The target was a UBC core domain-containing protein from Cyanophyceae.

Target sequence: MSIRDERLTNDYRALQRLCAFNEPVKIKILEKRGEPPDYYRIQLSNCKGVESVSSNIPKYRTEHIIVISNFPSEYPDPGKLPNVTMETPIFHPNVFSHGGFCFKGGELEKLNQPLDALVKRVISMIQYEIRRFGVPANSNARDWANINQHLFPLSTDSTTSQSKPNLTWR

Starting minibinder sequence: QNLEKEHERVGKLYQAAVKQYEKTKKKYENVKASKGGGDDDADEEADDLLEDLKDLAQFIRFLKSLYDKFQEQLEKQAAQ

This is the structural model for those sequences.
């Protein structure tokens, strides 16, 4: 019996409850590995994020796949974090070009939250609901975000701009 | 292996988490008290610290529950 196995077991149960009840973002475990699981591939639906930016105009995406993996042997000791990686494209200040999330800020090295809380935080980051970016993993995304809050995925302008083409639409 | 080693490790993690919680709470209170100059940066730091406190509280609850579970299991083993 180990703290790592007990935490991983509790994490799986908490994630299953989240998958059953979370709204408006739908969460589905596409794949898990291990007993207790220590690898997850998770689909997020109805989760509006920024896929890319061209000439300051964002392209939005509502379906994402994330991978949670590489739980350290010392998990859940402070600073012993799993990796969270976007498989699907994203433009976000806290996501490296290789897709890895940076949870920098506060005392991030202490991974104290259960897995369901981690997934909720990832959803909030994708949707630009967390607006303090700290030291960016993607400086271009931070620069864009600092001056384009009106285009964040859940703003009124983000829904209007995509559904209302310019009269000079080429 | 050994349940005694894991029980001791959970106890040390619990004590460290409580200490970190108190340290983080003091830092949060200091940031809130200094809000009079540079309010936007202080508000952002305070929000990060508040999220850290929430995470630490959840972790402390988990560690306490697990500590008690391992204690009960050690007492069962000693009774055999």
């Amino acid at each position: 019996m180990s703290i790592r196995d007990e935490r991983l077991t509790n994490d799986y149960r908490a994630l299953q409850r989240l998958c059953a009840f979370n709204e408006p973002v739908k969460i589905k475990i596409l794949e898990k590995r291990g007993e207790p699981p220590d690898y997850y591939r998770i689909q997020l639906s109805n989760c509006k994020g920024v896929e890319s930016v061209s000439s300051n105009i964002p392209k939005y995406r509502t379906e994402h796949i994330i991978v949670i993996s590489n739980f350290p042997s010392e998990y859940p000791d402070p600073g012993k974090l799993p990796n969270v990686t976007m498989e699907t494209p994203i433009f976000h200040p806290n996501v490296f070009s290789h897709g890895g999330f940076c949870f920098k800020g506060g005392e991030l090295e202490k991974l104290n939250q259960p897995l369901d809380a981690l997934v909720k935080r990832v959803i909030s980051m994708i949707q630009y609901e967390i607006r303090r970016f700290g030291v960016p993993a993607n400086s271009n995304a931070r620069d864009w975000a600092n001056i384009n809050q009106h285009l964040f995925p859940l703003s009124t302008d983000s829904t209007t701009s995509q559904s209302k083409p310019n009269l000079t639409w080429r | 292996q050994n349940l005694e080693k894991e029980h001791e490790r959970v106890g040390k993690l619990y004590q460290a988490a409580v200490k970190q919680y108190e340290k983080t709470k003091k830092k949060y209170e200091n940031v809130k008290a200094s809000k009079g100059g540079g309010d936007d940066d202080a508000d952002e730091e305070a929000d990060d610290l508040l999220e850290d406190l929430k995470d630490l509280a959840q972790f402390i609850r988990f560690l306490k529950s697990l500590y008690d579970k391992f204690q009960e299991q050690l007492e069962k083993q000693a009774a055999q």

Every structure and outcome described here was computed, and none was confirmed by experiment.

The first mutant carried Glu44→Gln, in the binder's second helix, and was a better predicted binder than the starting design. Glu44 had formed a salt bridge with the target's Arg132, which the neutral glutamine only grazed. Farther along the helix, Lys69 and Gln73 gained contact with the target's Met1, while Phe70 lost contact with its Ser2. The local change did not explain the gain, which may have come from a different seating of the helix. This mutant became the parent.

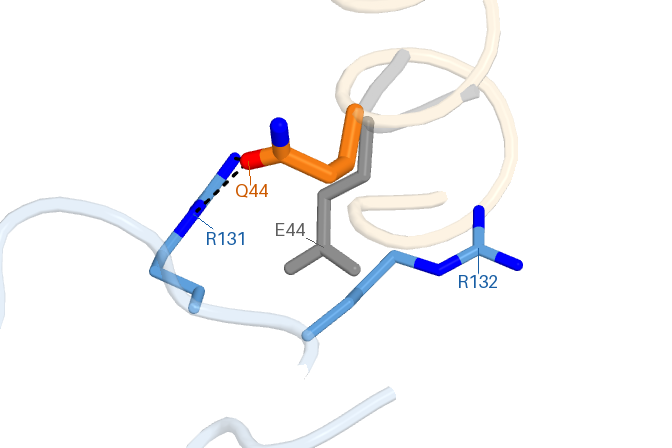
Glu44→Gln near the target's Arg131 and Arg132, with the old binder laid onto the new pose; in the close-ups the old side chain is gray, the new one orange and the target's residues blue. Here and below, any dashes link polar atoms that lie close in one sampled model; a bond that most other predictions lack is treated as absent in the text.

Glu6→Tyr, in the binder's first helix, gave a much poorer predicted binder. The glutamate had rested against the target's Ser2 and made a hydrogen bond to the backbone of its Ile3. With tyrosine, the binder could not be placed reliably. A bulky, rigid ring may fit less easily than a flexible polar chain beside the target's N-terminus. The mutation was discarded.

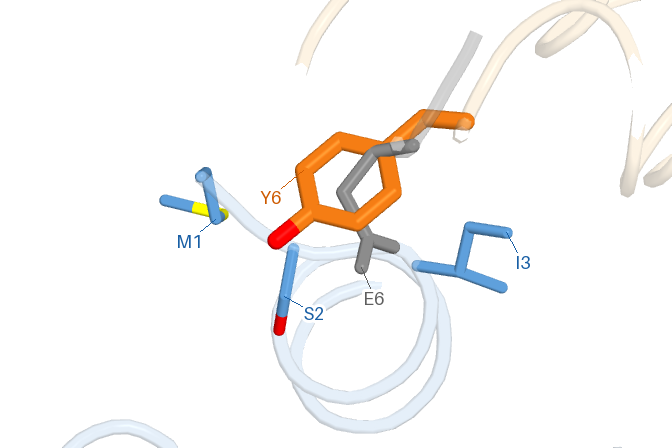
Glu6→Tyr beside the target's Met1, Ser2 and Ile3.

With Phe59→Asn in the second helix, the design became a far better predicted binder. Phenylalanine had packed against the target's Pro76 and Asn112. Asparagine kept the Asn112 contact and added a hydrogen bond to the target's Arg7, suggesting that a small polar group suited this site better than a large hydrophobic one. The binder's Glu6, Arg9 and Leu13 also settled against the target's Ile3, although Glu6 left Ser2 and Lys69 left Met1. This mutant, which retained Gln44, became the parent.

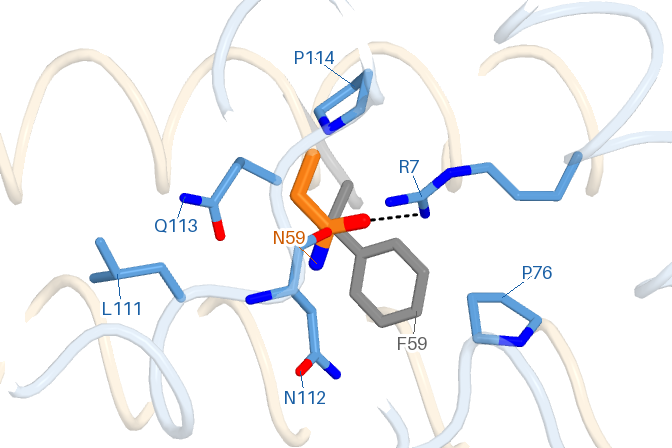
Phe59→Asn among the target's Arg7, Pro76 and loop residues Leu111 to Pro114.

One turn earlier in that helix, Asp55→Asn produced a much poorer predicted binder. In the parent, Asp55 lay against the target's Leu111 and Gln113 and formed a salt bridge with its Arg121. Asparagine merely brushed Gln113, Pro114 and Ala117. The binder's Gln44 lost its contacts with Glu129 and Arg131, and Asp48 its salt bridge with Arg132. New contacts, from the binder's Gln20 to Leu111 and from Glu51 to Lys120, did not compensate. Because asparagine is nearly the same shape as aspartate, the missing charge was the likely cause. Asp55 was kept.

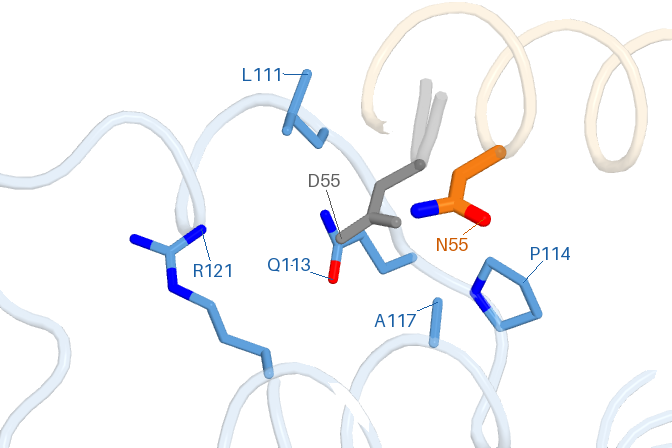
Asp55→Asn near the target's Leu111, Gln113, Pro114, Ala117 and Arg121.

The next mutant, Asp55→Leu, was also a far poorer predicted binder than the parent. Leucine packed against the target's Leu111 and Ala117 but could not pair with Arg121. Among other shifts, the binder's Glu51 lost a backbone hydrogen bond involving Arg121, and Gln44 lost its bond to the backbone of the target's Glu129. Hydrophobic contact apparently could not replace the salt bridge, and the mutation was dropped.

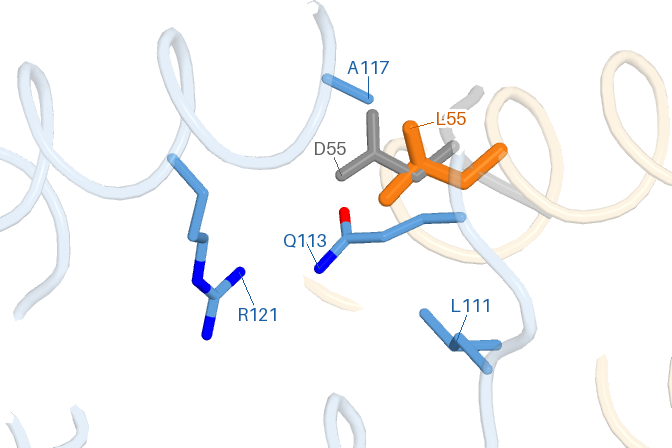
Asp55→Leu with the target's Leu111, Gln113, Ala117 and Arg121.

Asp52→Leu, on the same face of the second helix, made the design a much poorer predicted binder. Asp52 had touched the target's Leu111 while forming salt bridges with Arg121 and Arg132. Leucine gave these up and lay against the target's Lys110 instead. The binder's Gln44 and Glu51 again lost their hydrogen bonds, while Glu6 and Lys69 regained contact with the target's N-terminus. A carboxylate shared between arginines had probably anchored this part of the helix, so that its removal disturbed the neighbors too. The parent was retained.

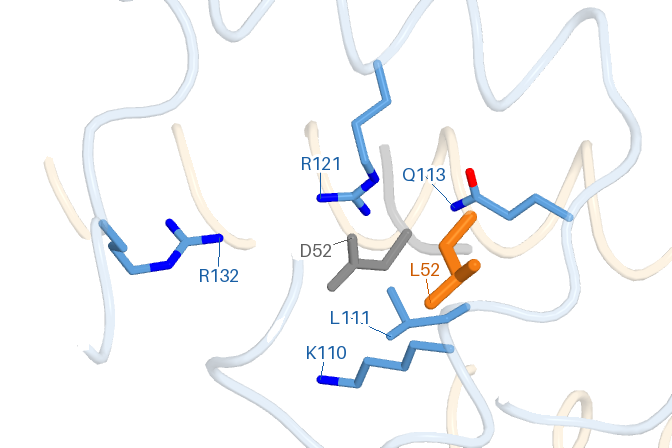
Asp52→Leu near the target's Lys110, Leu111, Gln113, Arg121 and Arg132.

The mutant carrying Leu56→Ala, also in the second helix, was a poorer predicted binder, though by less than the aspartate mutants. Both leucine and alanine contacted the target's Leu111, but the binder's neighboring Asp55 shifted from Leu111 toward Ala117. A methyl group covers less of a hydrophobic partner than a leucine side chain does, and looser packing plausibly accounted for the loss. Leu56 stayed.

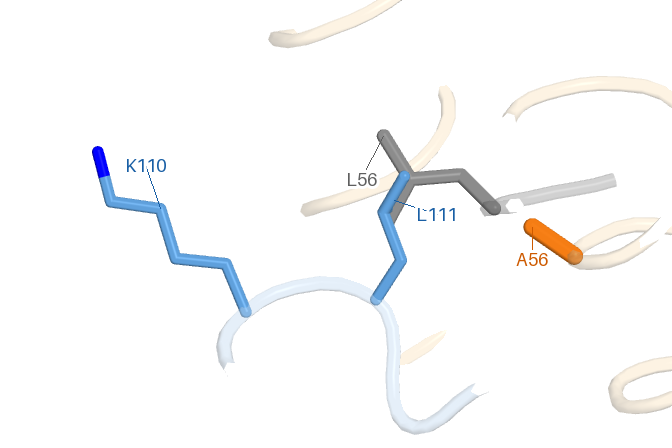
Leu56→Ala beside the target's Lys110 and Leu111.

Asp52→Asn yielded a far poorer predicted binder. Asparagine still touched the target's Leu111 and made a hydrogen bond to Arg121, but the salt bridges with Arg121 and Arg132 were gone. The binder's Asp48 also lost its salt bridge with Arg132, and Gln44 its contacts with Glu129 and Arg131. Together with the leucine mutant, this suggested that position 52 needed the negative charge itself, since similar shape and a neutral hydrogen bond were not enough. The mutation was not kept.

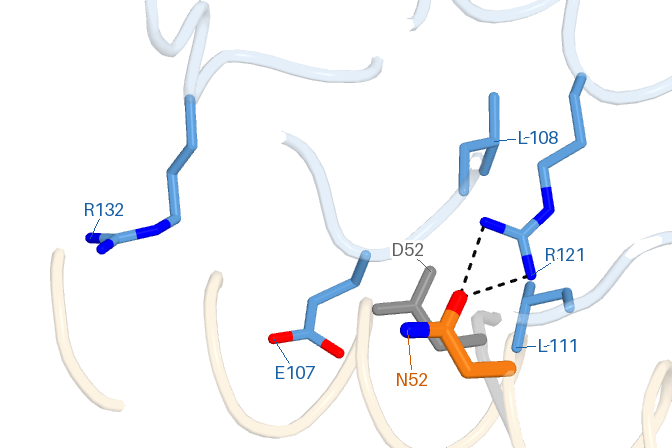
Asp52→Asn with the target's Glu107, Leu108, Leu111, Arg121 and Arg132.

Toward the far end of the second helix, Lys69→Asp resulted in a much poorer predicted binder. Lys69 had formed a salt bridge with the target's Glu6. Aspartate found no stable partner, and the binder adopted a different pose. Reversing the charge presumably turned attraction into repulsion, and the shorter side chain also had less reach. The parent kept its lysine.

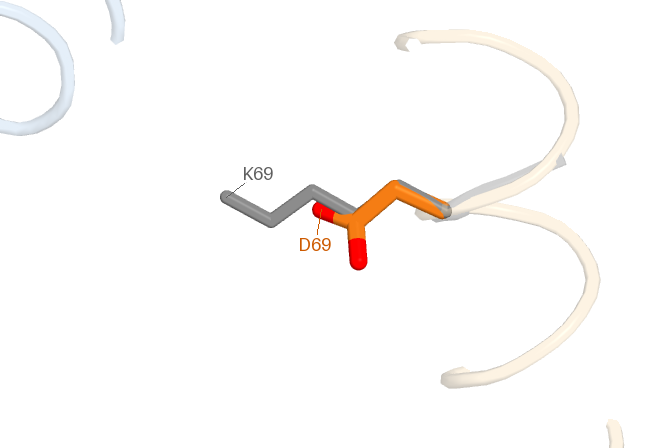
Lys69→Asp, with the old binder laid onto the new pose and no target residue near enough to be drawn.

Glu6→Lys, in the binder's first helix, gave a better predicted binder. Like glutamate, lysine packed against the target's Ile3, but its hydrogen bond went to the backbone of Met1 instead of Ile3. A long, flexible chain ending in a hydrogen-bond donor may suit this terminus better than glutamate or the tyrosine ring. The contacts explained the gain only partly, since the binder's Leu13 and Leu66 lost contact with Ile3, and Asp48 lost its salt bridge with Arg132. Lys6 joined Gln44 and Asn59 in the new parent.

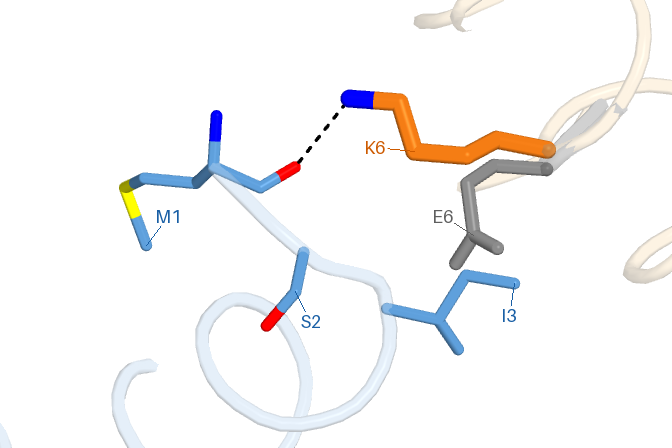
Glu6→Lys beside the target's Met1, Ser2 and Ile3.

When Leu13→Pro was introduced into the first helix, the mutant was a far poorer predicted binder. Leucine had packed against the target's Asp77, whereas the proline mutant had no dependable pose. Proline lacks the backbone NH needed for helical hydrogen bonding, so distortion of the helix probably mattered more than the lost contact. Leu13 was retained.

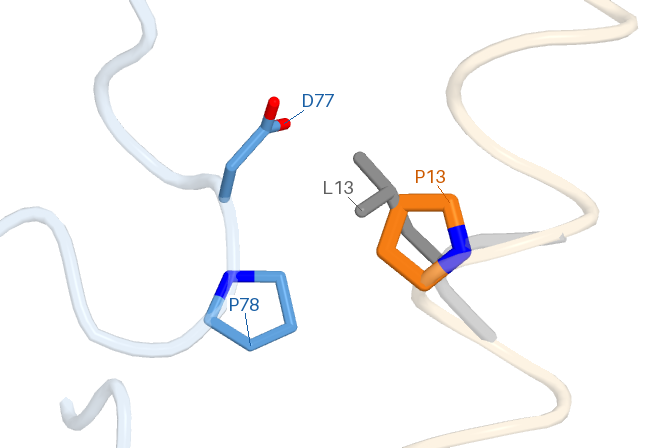
Leu13→Pro near the target's Asp77 and Pro78, with the mutant laid onto the parent's pose.

Asp55→Lys, in the second helix, was a much poorer predicted binder as well. Where aspartate had touched the target's Leu111 and Gln113 and paired with Arg121, lysine left the complex without a trustworthy arrangement. A positive charge there would be expected to repel the arginine. The amide, hydrophobic and basic replacements thus all pointed to a need for an acid at position 55, and the parent was unchanged.

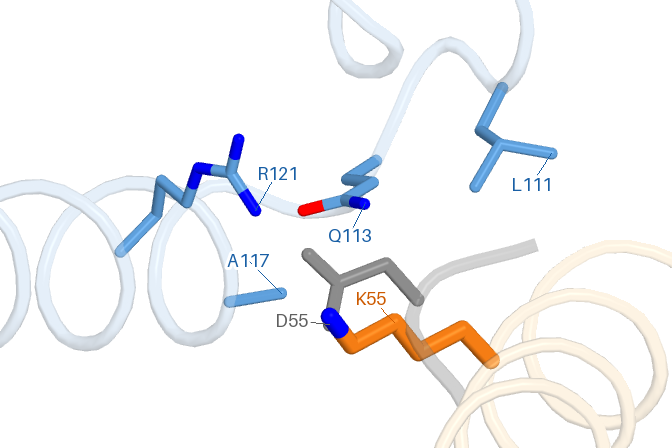
Asp55→Lys with the target's Leu111, Gln113, Ala117 and Arg121.

The mutation Gln58→Ile, in the second helix, left the design about as good a predicted binder as the parent. Each side chain packed against the target's Pro114. That contact seemed to need only some carbon surface against the proline ring, which either residue could supply. With no clear gain, Gln58 remained.

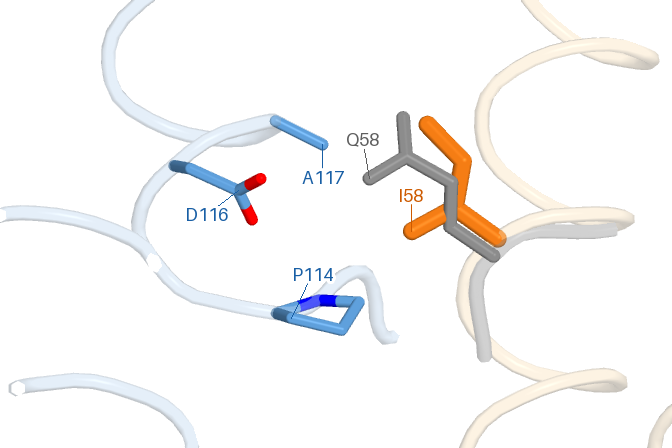
Gln58→Ile near the target's Pro114, Asp116 and Ala117.

In the first helix, Arg9→Val made neither a better nor a poorer predicted binder. Arginine had packed against the target's Ile3 and formed a salt bridge with Asp77. Valine kept only the packing, while the binder's Glu51 gained contact with the target's Ile130. The salt bridge appeared dispensable, unless that distant gain offset its loss. The mutation was not adopted.

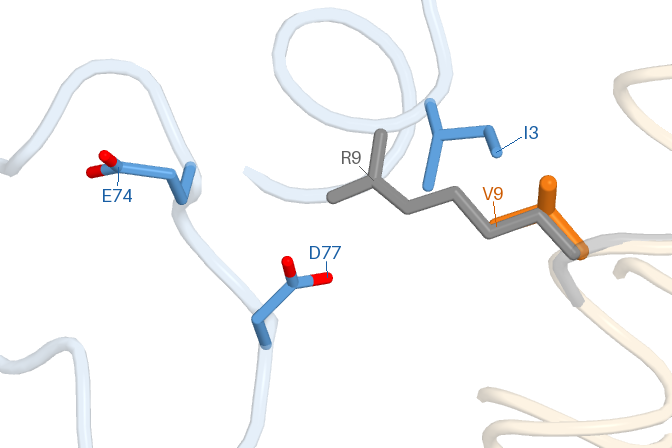
Arg9→Val with the target's Ile3, Glu74 and Asp77.

Arg9→Met likewise gave a predicted binder comparable to the parent. Methionine preserved the contact with the target's Ile3 but not the bridge to Asp77, and the binder's Glu51 again touched Ile130. Since branched and unbranched neutral side chains both served, packing against Ile3 was probably this position's main contribution. Arg9 stayed in place.

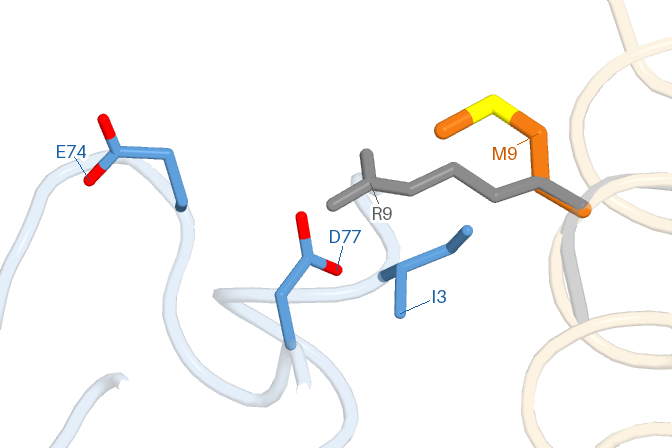
Arg9→Met with the target's Ile3, Glu74 and Asp77.

With Asp48→Glu in the second helix, the mutant was an essentially equivalent predicted binder. Aspartate had touched only the target's Ile130. The longer glutamate kept that contact, made a hydrogen bond to the backbone of Arg131, and both packed against Arg132 and formed a salt bridge with it. The contacts did not explain the lack of improvement, although restraining a longer side chain carries a cost. The parent kept Asp48.

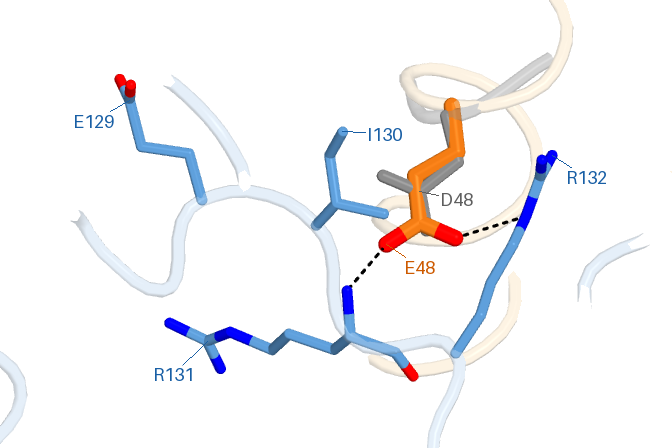
Asp48→Glu along the target's Glu129, Ile130, Arg131 and Arg132.

The best design overall carried Glu6→Lys, Glu44→Gln and Phe59→Asn. It was a far better predicted binder than the starting design, and its interface was modelled with confidence.

Final sequence: QNLEKKHERVGKLYQAAVKQYEKTKKKYENVKASKGGGDDDADQEADDLLEDLKDLAQNIRFLKSLYDKFQEQLEKQAAQ

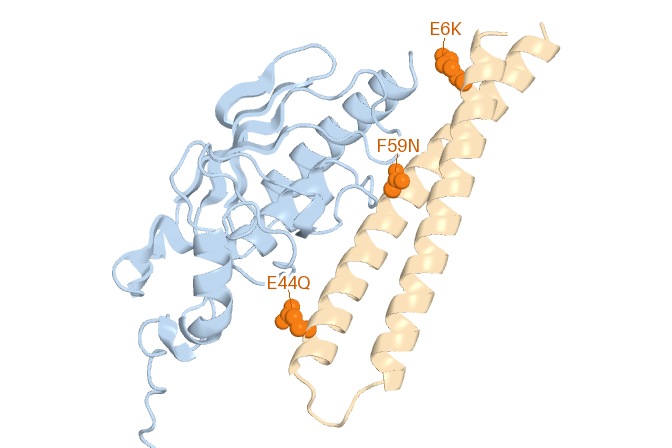
The whole final complex, with the target pale blue, the binder pale orange and the side chains that differ from the start shown as orange spheres.

Against this target, the predictions favored an interface carried mainly by the binder's second helix. It needed negative charge at positions 52 and 55, facing the target's Arg121 and, for position 52, Arg132. They also favored a substantial hydrophobic side chain at 56 against Leu111, a small polar one at 59 to bond with Arg7, and a positive one at 69 opposite the target's Glu6. Glutamine was preferred to glutamate at binder position 44, and lysine did best at position 6, beside the target's Met1 and Ile3. The binder's Val10 packed against Ile3, and its Phe62, Leu66 and Phe70 against the target's first helix, but these were never varied. Positions 9, 48 and 58 tolerated the replacements tried, so an extra salt bridge did not by itself make a better predicted binder. The predictions argued against neutralizing Asp52 or Asp55, reversing the charge at 55 or 69, shrinking Leu56, placing a bulky ring at 6 or 59, and putting proline within the first helix.